Interviewer: The target is molybdopterin adenylyltransferase: MLAAVITCSDRAAAGIYPDRSGPLLRESLNGLGFETREPRVVPDNLVMIRAAIREAVASGSRVVLTTGGTGVGPRDVTAEATLDLLACELPGIMEAVRRRGAEKNPHALLSRGLAGVVECAGTRAIIINAPGSEGGASDTIEVAGPLLRHLVEQLDGADH

The starting minibinder is: GEEAIDEFLDALVDFYAYLNENASDQDQIKAFWAIVLAAGSKAVNDQENAVDYFDDALEEIKKLPEVKKLYDEKEGEILRRRDRLERQLKAAQ

Modelled complex:
Amino acid sequence: MLAAVITCSDRAAAGIYPDRSGPLLRESLNGLGFETREPRVVPDNLVMIRAAIREAVASGSRVVLTTGGTGVGPRDVTAEATLDLLACELPGIMEAVRRRGAEKNPHALLSRGLAGVVECAGTRAIIINAPGSEGGASDTIEVAGPLLRHLVEQLDGADH
Amino acid sequence: GEEAIDEFLDALVDFYAYLNENASDQDQIKAFWAIVLAAGSKAVNDQENAVDYFDDALEEIKKLPEVKKLYDEKEGEILRRRDRLERQLKAAQ
Repeated sequence: MLAAVITCSDRAAAGIYPDRSGPLLRESLNGLGFETREPRVVPDNLVMIRAAIREAVASGSRVVLTTGGTGVGPRDVTAEATLDLLACELPGIMEAVRRRGAEKNPHALLSRGLAGVVECAGTRAIIINAPGSEGGASDTIEVAGPLLRHLVEQLDGADH
Repeated sequence: GEEAIDEFLDALVDFYAYLNENASDQDQIKAFWAIVLAAGSKAVNDQENAVDYFDDALEEIKKLPEVKKLYDEKEGEILRRRDRLERQLKAAQ
């Protein structure tokens, strides 16, 4: 099963900051048994984020994790980019991620990340918007990671 | 504006999916997307010249032999959607 990681960050895209959360998500997905390509870094731009998500699905990814752009800042548009692509939303996933994170860091409540199903070029995939921090990325994997293989199997019509 | 650019990028993603199904040269497939991504980035930062950036990108992808072969099969649809982009950007002026 193929997976992709997309880091949404103006500063990482400009080469100003090293992307720490993208590699963490990739390593975690590999540990869950996915074949995960190198993280793609894009700026905090709605059109470029949408293109990156669609490219990942069009190249065969069944799981796409984004990291970053989930706050309330003027450049935080990852949730909006994702919402326009969803065939359906899975709201329980990010509700649980935010609750888990808020136990240790109340700022987790400020994250606007979404999870759901995206379809591109006849391929259906799971999309999850992780927070940009390493802690938020770890919380996302802890909650959602165990669900991912089953979700992909459901997309393929397993257990009809 | 940005909506028109997004719609044309959707056309290039559709062709990219076709490349992934029908082409075998992974270096050419990666080069195609790198050219598209660079053009998209320029277009969102300079919408007035977006059509020129994409026209340049279309000429560059035709230099990739396997991409060109498959592009020729889809050229009519791609150019129709490129012409829609041009009309949408002119209407916004």

Designer: Every structure and binding effect here is a computational prediction, not a measurement.

Interviewer: Does Trp33→Leu strengthen the binder's hold on the target?

Designer: No, predicted binding gets far weaker. Trp33, on the binder's second helix, rests against target Ala51 and Glu55. With leucine, the binder cannot be placed reliably, suggesting that the broad ring is an anchor. Tryptophan stays.

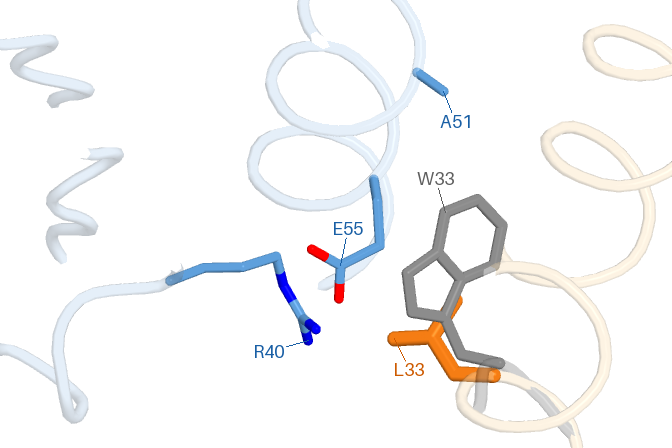
Trp33→Leu overlaid on the earlier pose, with the old side chain gray, the new one orange, and target Arg40, Ala51 and Glu55 blue. Throughout, dashed lines are the polar contacts of just the one model drawn; a bond that most other predictions lack is treated as absent in the text.

Interviewer: Does Asp6→Trp give better affinity than the baseline?

Designer: No, far poorer predicted affinity. Asp6, on the binder's first helix, touches target Val47 and forms a salt bridge with Arg50. Tryptophan trades that charge for bulk, which may be why no convincing complex emerges.

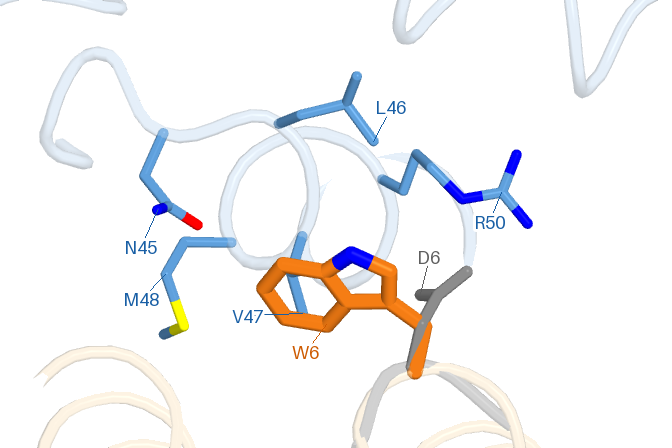
Asp6→Trp overlaid on the earlier pose, near target Val47 and Arg50.

Interviewer: Would you expect Ser41→Glu to help the binder engage?

Designer: Yes, it is predicted to help greatly. On the second helix, serine only grazes target Met48, whereas glutamate lies against target Pro43. The extra reach probably extends the interface. This variant becomes the baseline.

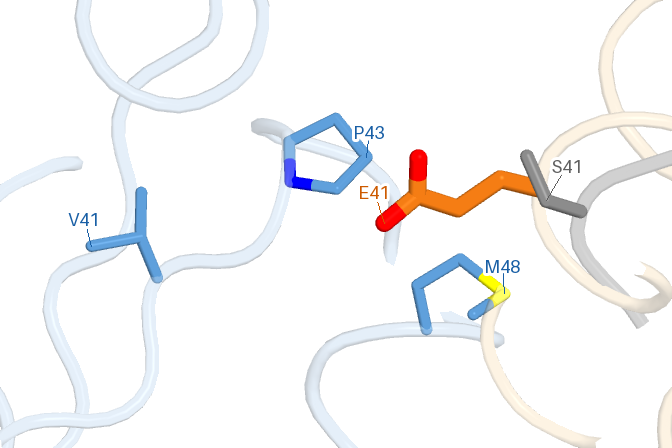
Ser41→Glu with target Val41, Pro43 and Met48.

Interviewer: What happens to affinity with Glu2→Gln?

Designer: Computed affinity falls. At the start of the first helix, Glu2 hydrogen-bonds to target Asn45 and touches Val47. Glutamine keeps only the Val47 contact, though the missing bond need not be the cause.

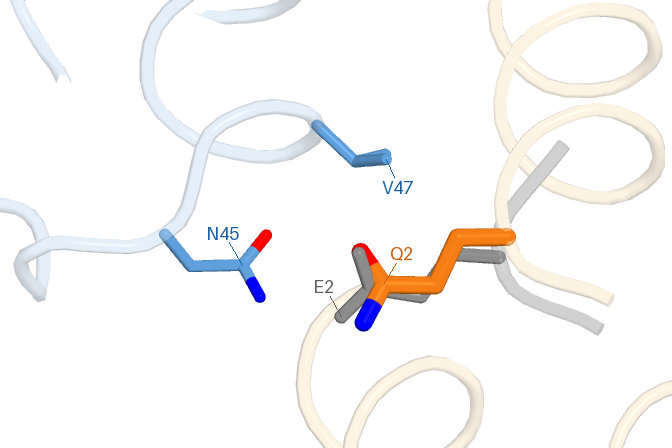
Glu2→Gln with target Asn45 and Val47.

Interviewer: Any binding penalty from Glu2→His?

Designer: Yes, a large predicted penalty. Histidine also touches target Val47 without bonding to Asn45, so the contacts don't explain why it fares worse than glutamine.

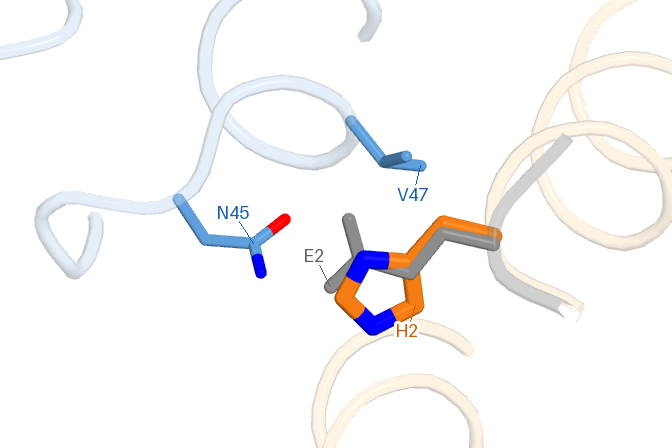
Glu2→His with target Asn45 and Val47.

Interviewer: Do Glu2→Leu and Asp10→Glu together strengthen binding?

Designer: No, modelled binding stays roughly where it was. Leucine keeps target Val47 but loses the Asn45 bond, so that bond seems dispensable here. On the first helix, Asp10 bridges target Arg50 and Arg54, while glutamate merely touches Arg54. Binder Asp6 replaces Asp14 as a salt-bridge partner for that arginine, perhaps compensating, and binder Glu41 leaves target Pro43. Neither mutation is kept.

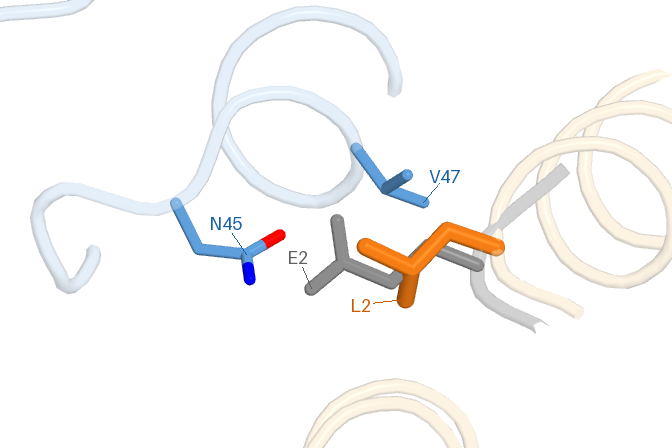
Glu2→Leu with target Asn45 and Val47.

Interviewer: Does Leu37→Met give better affinity than the baseline?

Designer: Yes, better predicted affinity. Both side chains reach from the second helix to target Met48. Since the partner is unchanged, my inference is that flexible, unbranched methionine fits that surface more comfortably. Met37 joins Glu41 in the baseline.

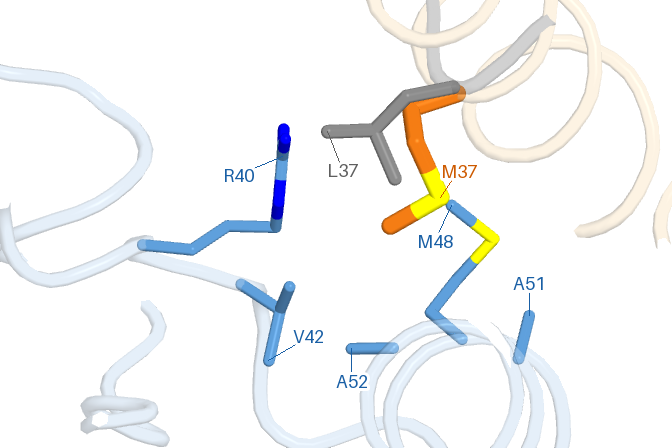
Leu37→Met with target Met48, Ala51 and Ala52.

Interviewer: Would you expect Met37→Ile with Val44→Tyr to help?

Designer: No, the pair is predicted to hinder engagement severely. Binder Met37 meets target Met48, and binder Val44, further along the helix, nestles against target Asn45, Val47 and Met48. The variant has no dependable placement. Isoleucine's branching or tyrosine's bulk could be responsible.

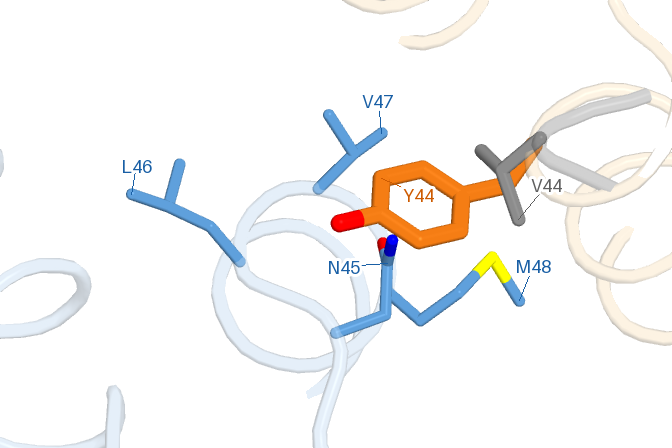
Val44→Tyr overlaid on the earlier pose, near target Asn45, Val47 and Met48.

Interviewer: What happens to affinity when Ala17→Ile is introduced?

Designer: Predicted affinity falls sharply. This first-helix alanine just brushes target Ala58 and Ala121. Isoleucine presses against both, but binder Tyr16 and Asn20 lose their packing against target Ser59, although Tyr16 gains a hydrogen bond to it. There may be too little room.

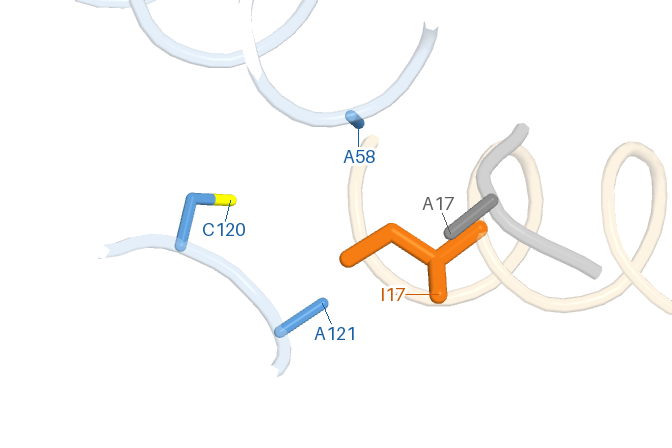
Ala17→Ile with target Ala58, Cys120 and Ala121.

Interviewer: Any penalty from Asn20→His with Trp33→Asp?

Designer: Yes, a heavy computed penalty. Histidine preserves asparagine's contact with target Ser59. Aspartate gains a salt bridge to target Arg40, but loses Ala51 and puts negative charge beside Glu55. Binder Met37 spreads onto target Arg40, Ala51 and Ala52. I suspect the lost ring and the repulsion, though histidine may share the blame.

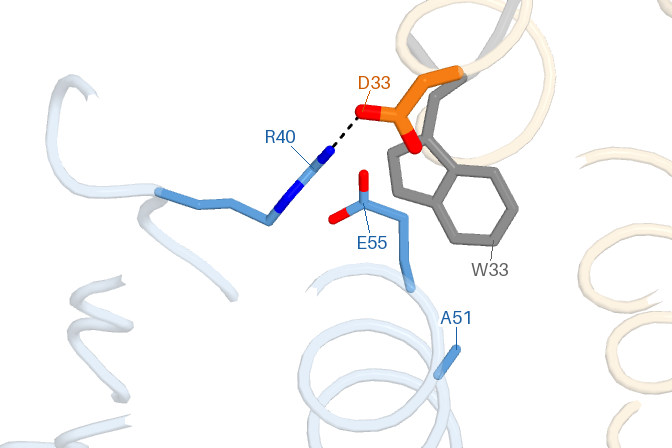
Trp33→Asp with target Arg40, Ala51 and Glu55.

Interviewer: Does Asp10→Glu alone strengthen the binder's hold?

Designer: No, predicted binding gets far weaker. The binder shifts, and glutamate keeps the bridge to target Arg50 but leaves Arg54 and touches Val47. Binder Asp6 trades target Arg50 for Asn45, and binder Glu2 trades target Val47 for Arg75. The longer side chain seems to suit the arginine pair poorly here, although it is tolerated alongside Leu2 on the earlier baseline.

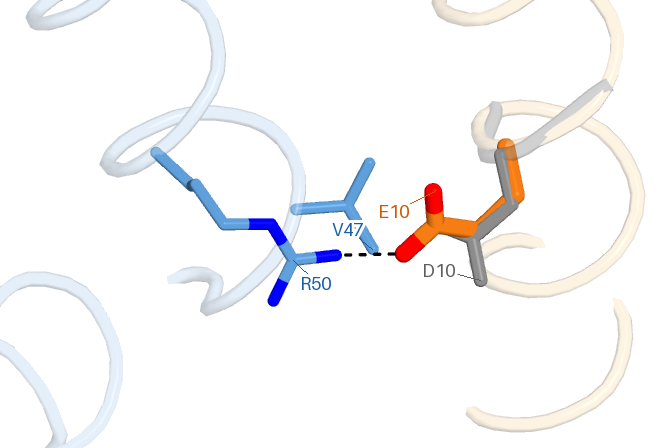
Asp10→Glu with target Val47 and Arg50, the old binder overlaid on the new pose.

Interviewer: Does Ala17→Leu improve on the baseline's affinity?

Designer: No, modelled affinity is far poorer. Like isoleucine, leucine makes fuller contact with target Ala58 and Ala121 than alanine does. The contacts show no obvious cost, but both results suggest a site suited to a small residue.

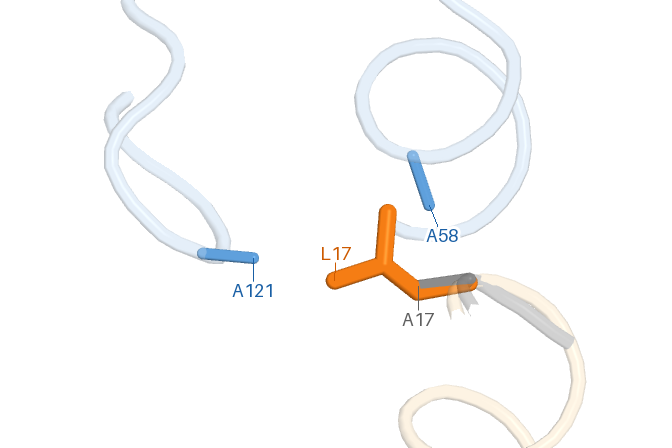
Ala17→Leu with target Ala58 and Ala121.

Interviewer: Should Glu41→Lys with Val44→Asn help engagement?

Designer: No, I expect it to hinder engagement badly. In the baseline, these residues cover target Pro43, Asn45, Val47 and Met48, whereas the variant finds no reliable binding position. One mutation reverses a charge and the other puts a polar amide on a largely hydrophobic patch. Either could matter.

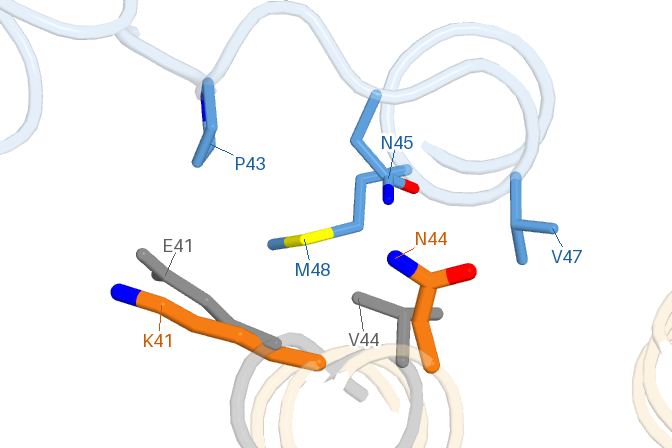
Glu41→Lys and Val44→Asn with target Pro43, Asn45, Val47 and Met48.

Interviewer: What happens to affinity with Asp10→Glu plus Val13→Gln?

Designer: Computed affinity falls steeply. Both positions leave target Arg54 as the binder shifts: glutamate meets target Val47 and Arg50, and glutamine meets target Ala51. Binder Asp6 again loses target Arg50. This resembles Asp10→Glu alone, so glutamine's own effect is unclear.

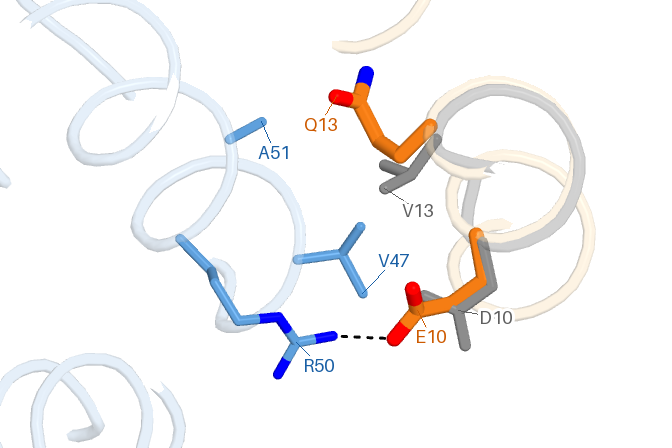
Asp10→Glu and Val13→Gln with target Val47, Arg50 and Ala51, the old binder overlaid on the new pose.

Interviewer: Any binding penalty from Trp33→Tyr?

Designer: Yes, a large one is predicted. Tyrosine touches target Arg40 and Glu55 but gives up Ala51. Binder Met37 picks up target Ala51 and Ala52, while binder Tyr16 loses its packing against target Ser59. A smaller aromatic ring apparently cannot replace tryptophan.

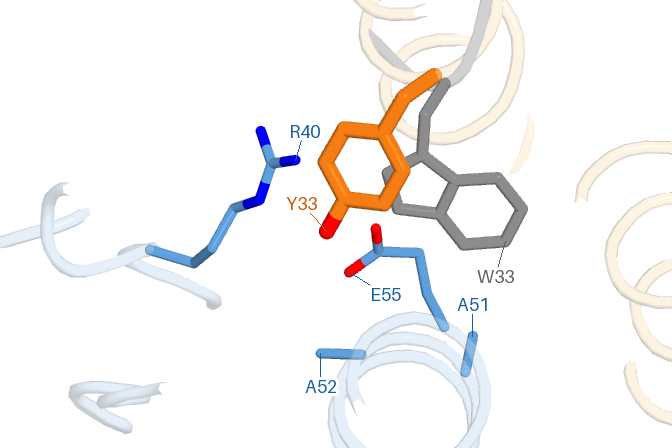
Trp33→Tyr with target Arg40, Ala51, Ala52 and Glu55.

Interviewer: Does Val13→Ala strengthen binding?

Designer: No, predicted binding stays about level. Alanine still reaches target Arg54 from the first helix. Elsewhere, packing gained at target Ala58 and Ala51 may offset packing lost at Arg50 and Asn45. The baseline keeps valine.

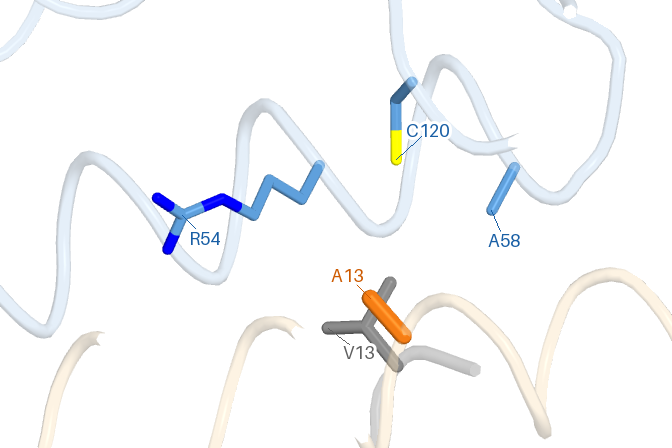
Val13→Ala with target Arg54, Ala58 and Cys120.

Interviewer: Do Tyr16→Arg and Ala34→Asp give better affinity than the baseline?

Designer: Yes, better modelled affinity. On the first helix, arginine replaces tyrosine's hydrogen bond to target Glu55 with a salt bridge and still touches Ser59, though it approaches the target's like-charged Arg37. On the second, aspartate bridges to target Arg40, where alanine has no stable partner. Binder Trp33 and Met37 also reach that arginine, and binder Asn20 hydrogen-bonds to the target's Ser59 backbone. Charge pairing plausibly helps, but neither mutation can take sole credit. Both enter the baseline.

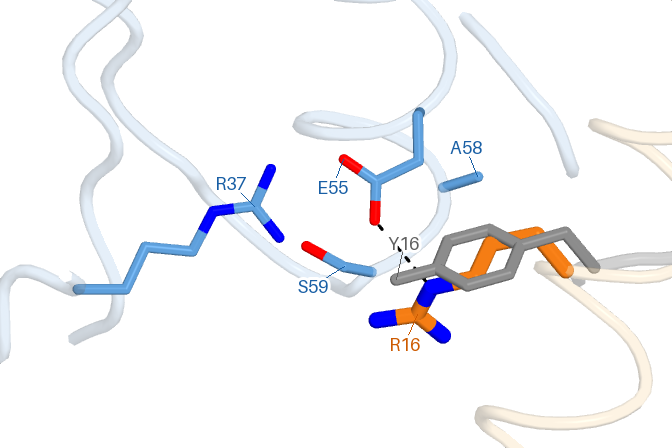
Tyr16→Arg with target Arg37, Glu55 and Ser59.

Interviewer: Would you expect Asn20→Arg to help?

Designer: No, predicted engagement seems unaffected. Arginine retains the packing and backbone bond at target Ser59 and adds a hydrogen bond to target Thr123. The cost of restraining a long side chain may cancel that gain. Asparagine stays.

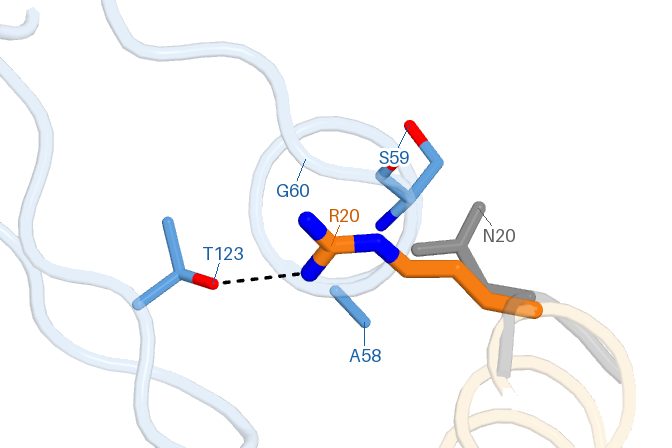
Asn20→Arg with target Ser59, Gly60 and Thr123.

Interviewer: Which design comes out best overall?

Designer: The one carrying Ser41→Glu, Leu37→Met, Tyr16→Arg and Ala34→Asp, predicted to bind far better than the start: GEEAIDEFLDALVDFRAYLNENASDQDQIKAFWDIVMAAGEKAVNDQENAVDYFDDALEEIKKLPEVKKLYDEKEGEILRRRDRLERQLKAAQ

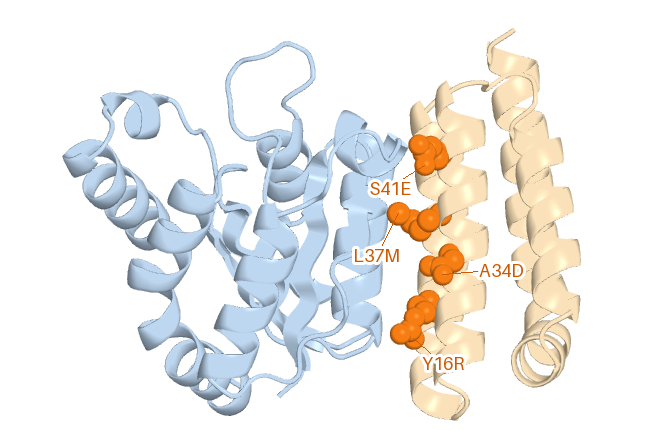
The final complex, with the target pale blue, the binder pale orange, and side chains that differ from the start as orange spheres.

Interviewer: What does this target want from a binder?

Designer: The predictions favor two helices combining close packing with matched charges. On the second helix, they favor tryptophan at 33 over target Ala51 and Glu55, flexible methionine at 37 and compact valine at 44 around target Met48, and glutamate at 41 reaching target Pro43. On the first, they favor short acidic side chains at 6 and 10, facing target Arg50 and Arg54, and glutamate over glutamine or histidine at 2. Binder Arg16 and Asp34 are favored as a pair, opposite target Glu55 and Arg40.

Binder positions 13 and 20 allow some variation. The predictions argue against shrinking the binder's Trp33, adding bulk at 6 or 17, or lengthening Asp10 on its own.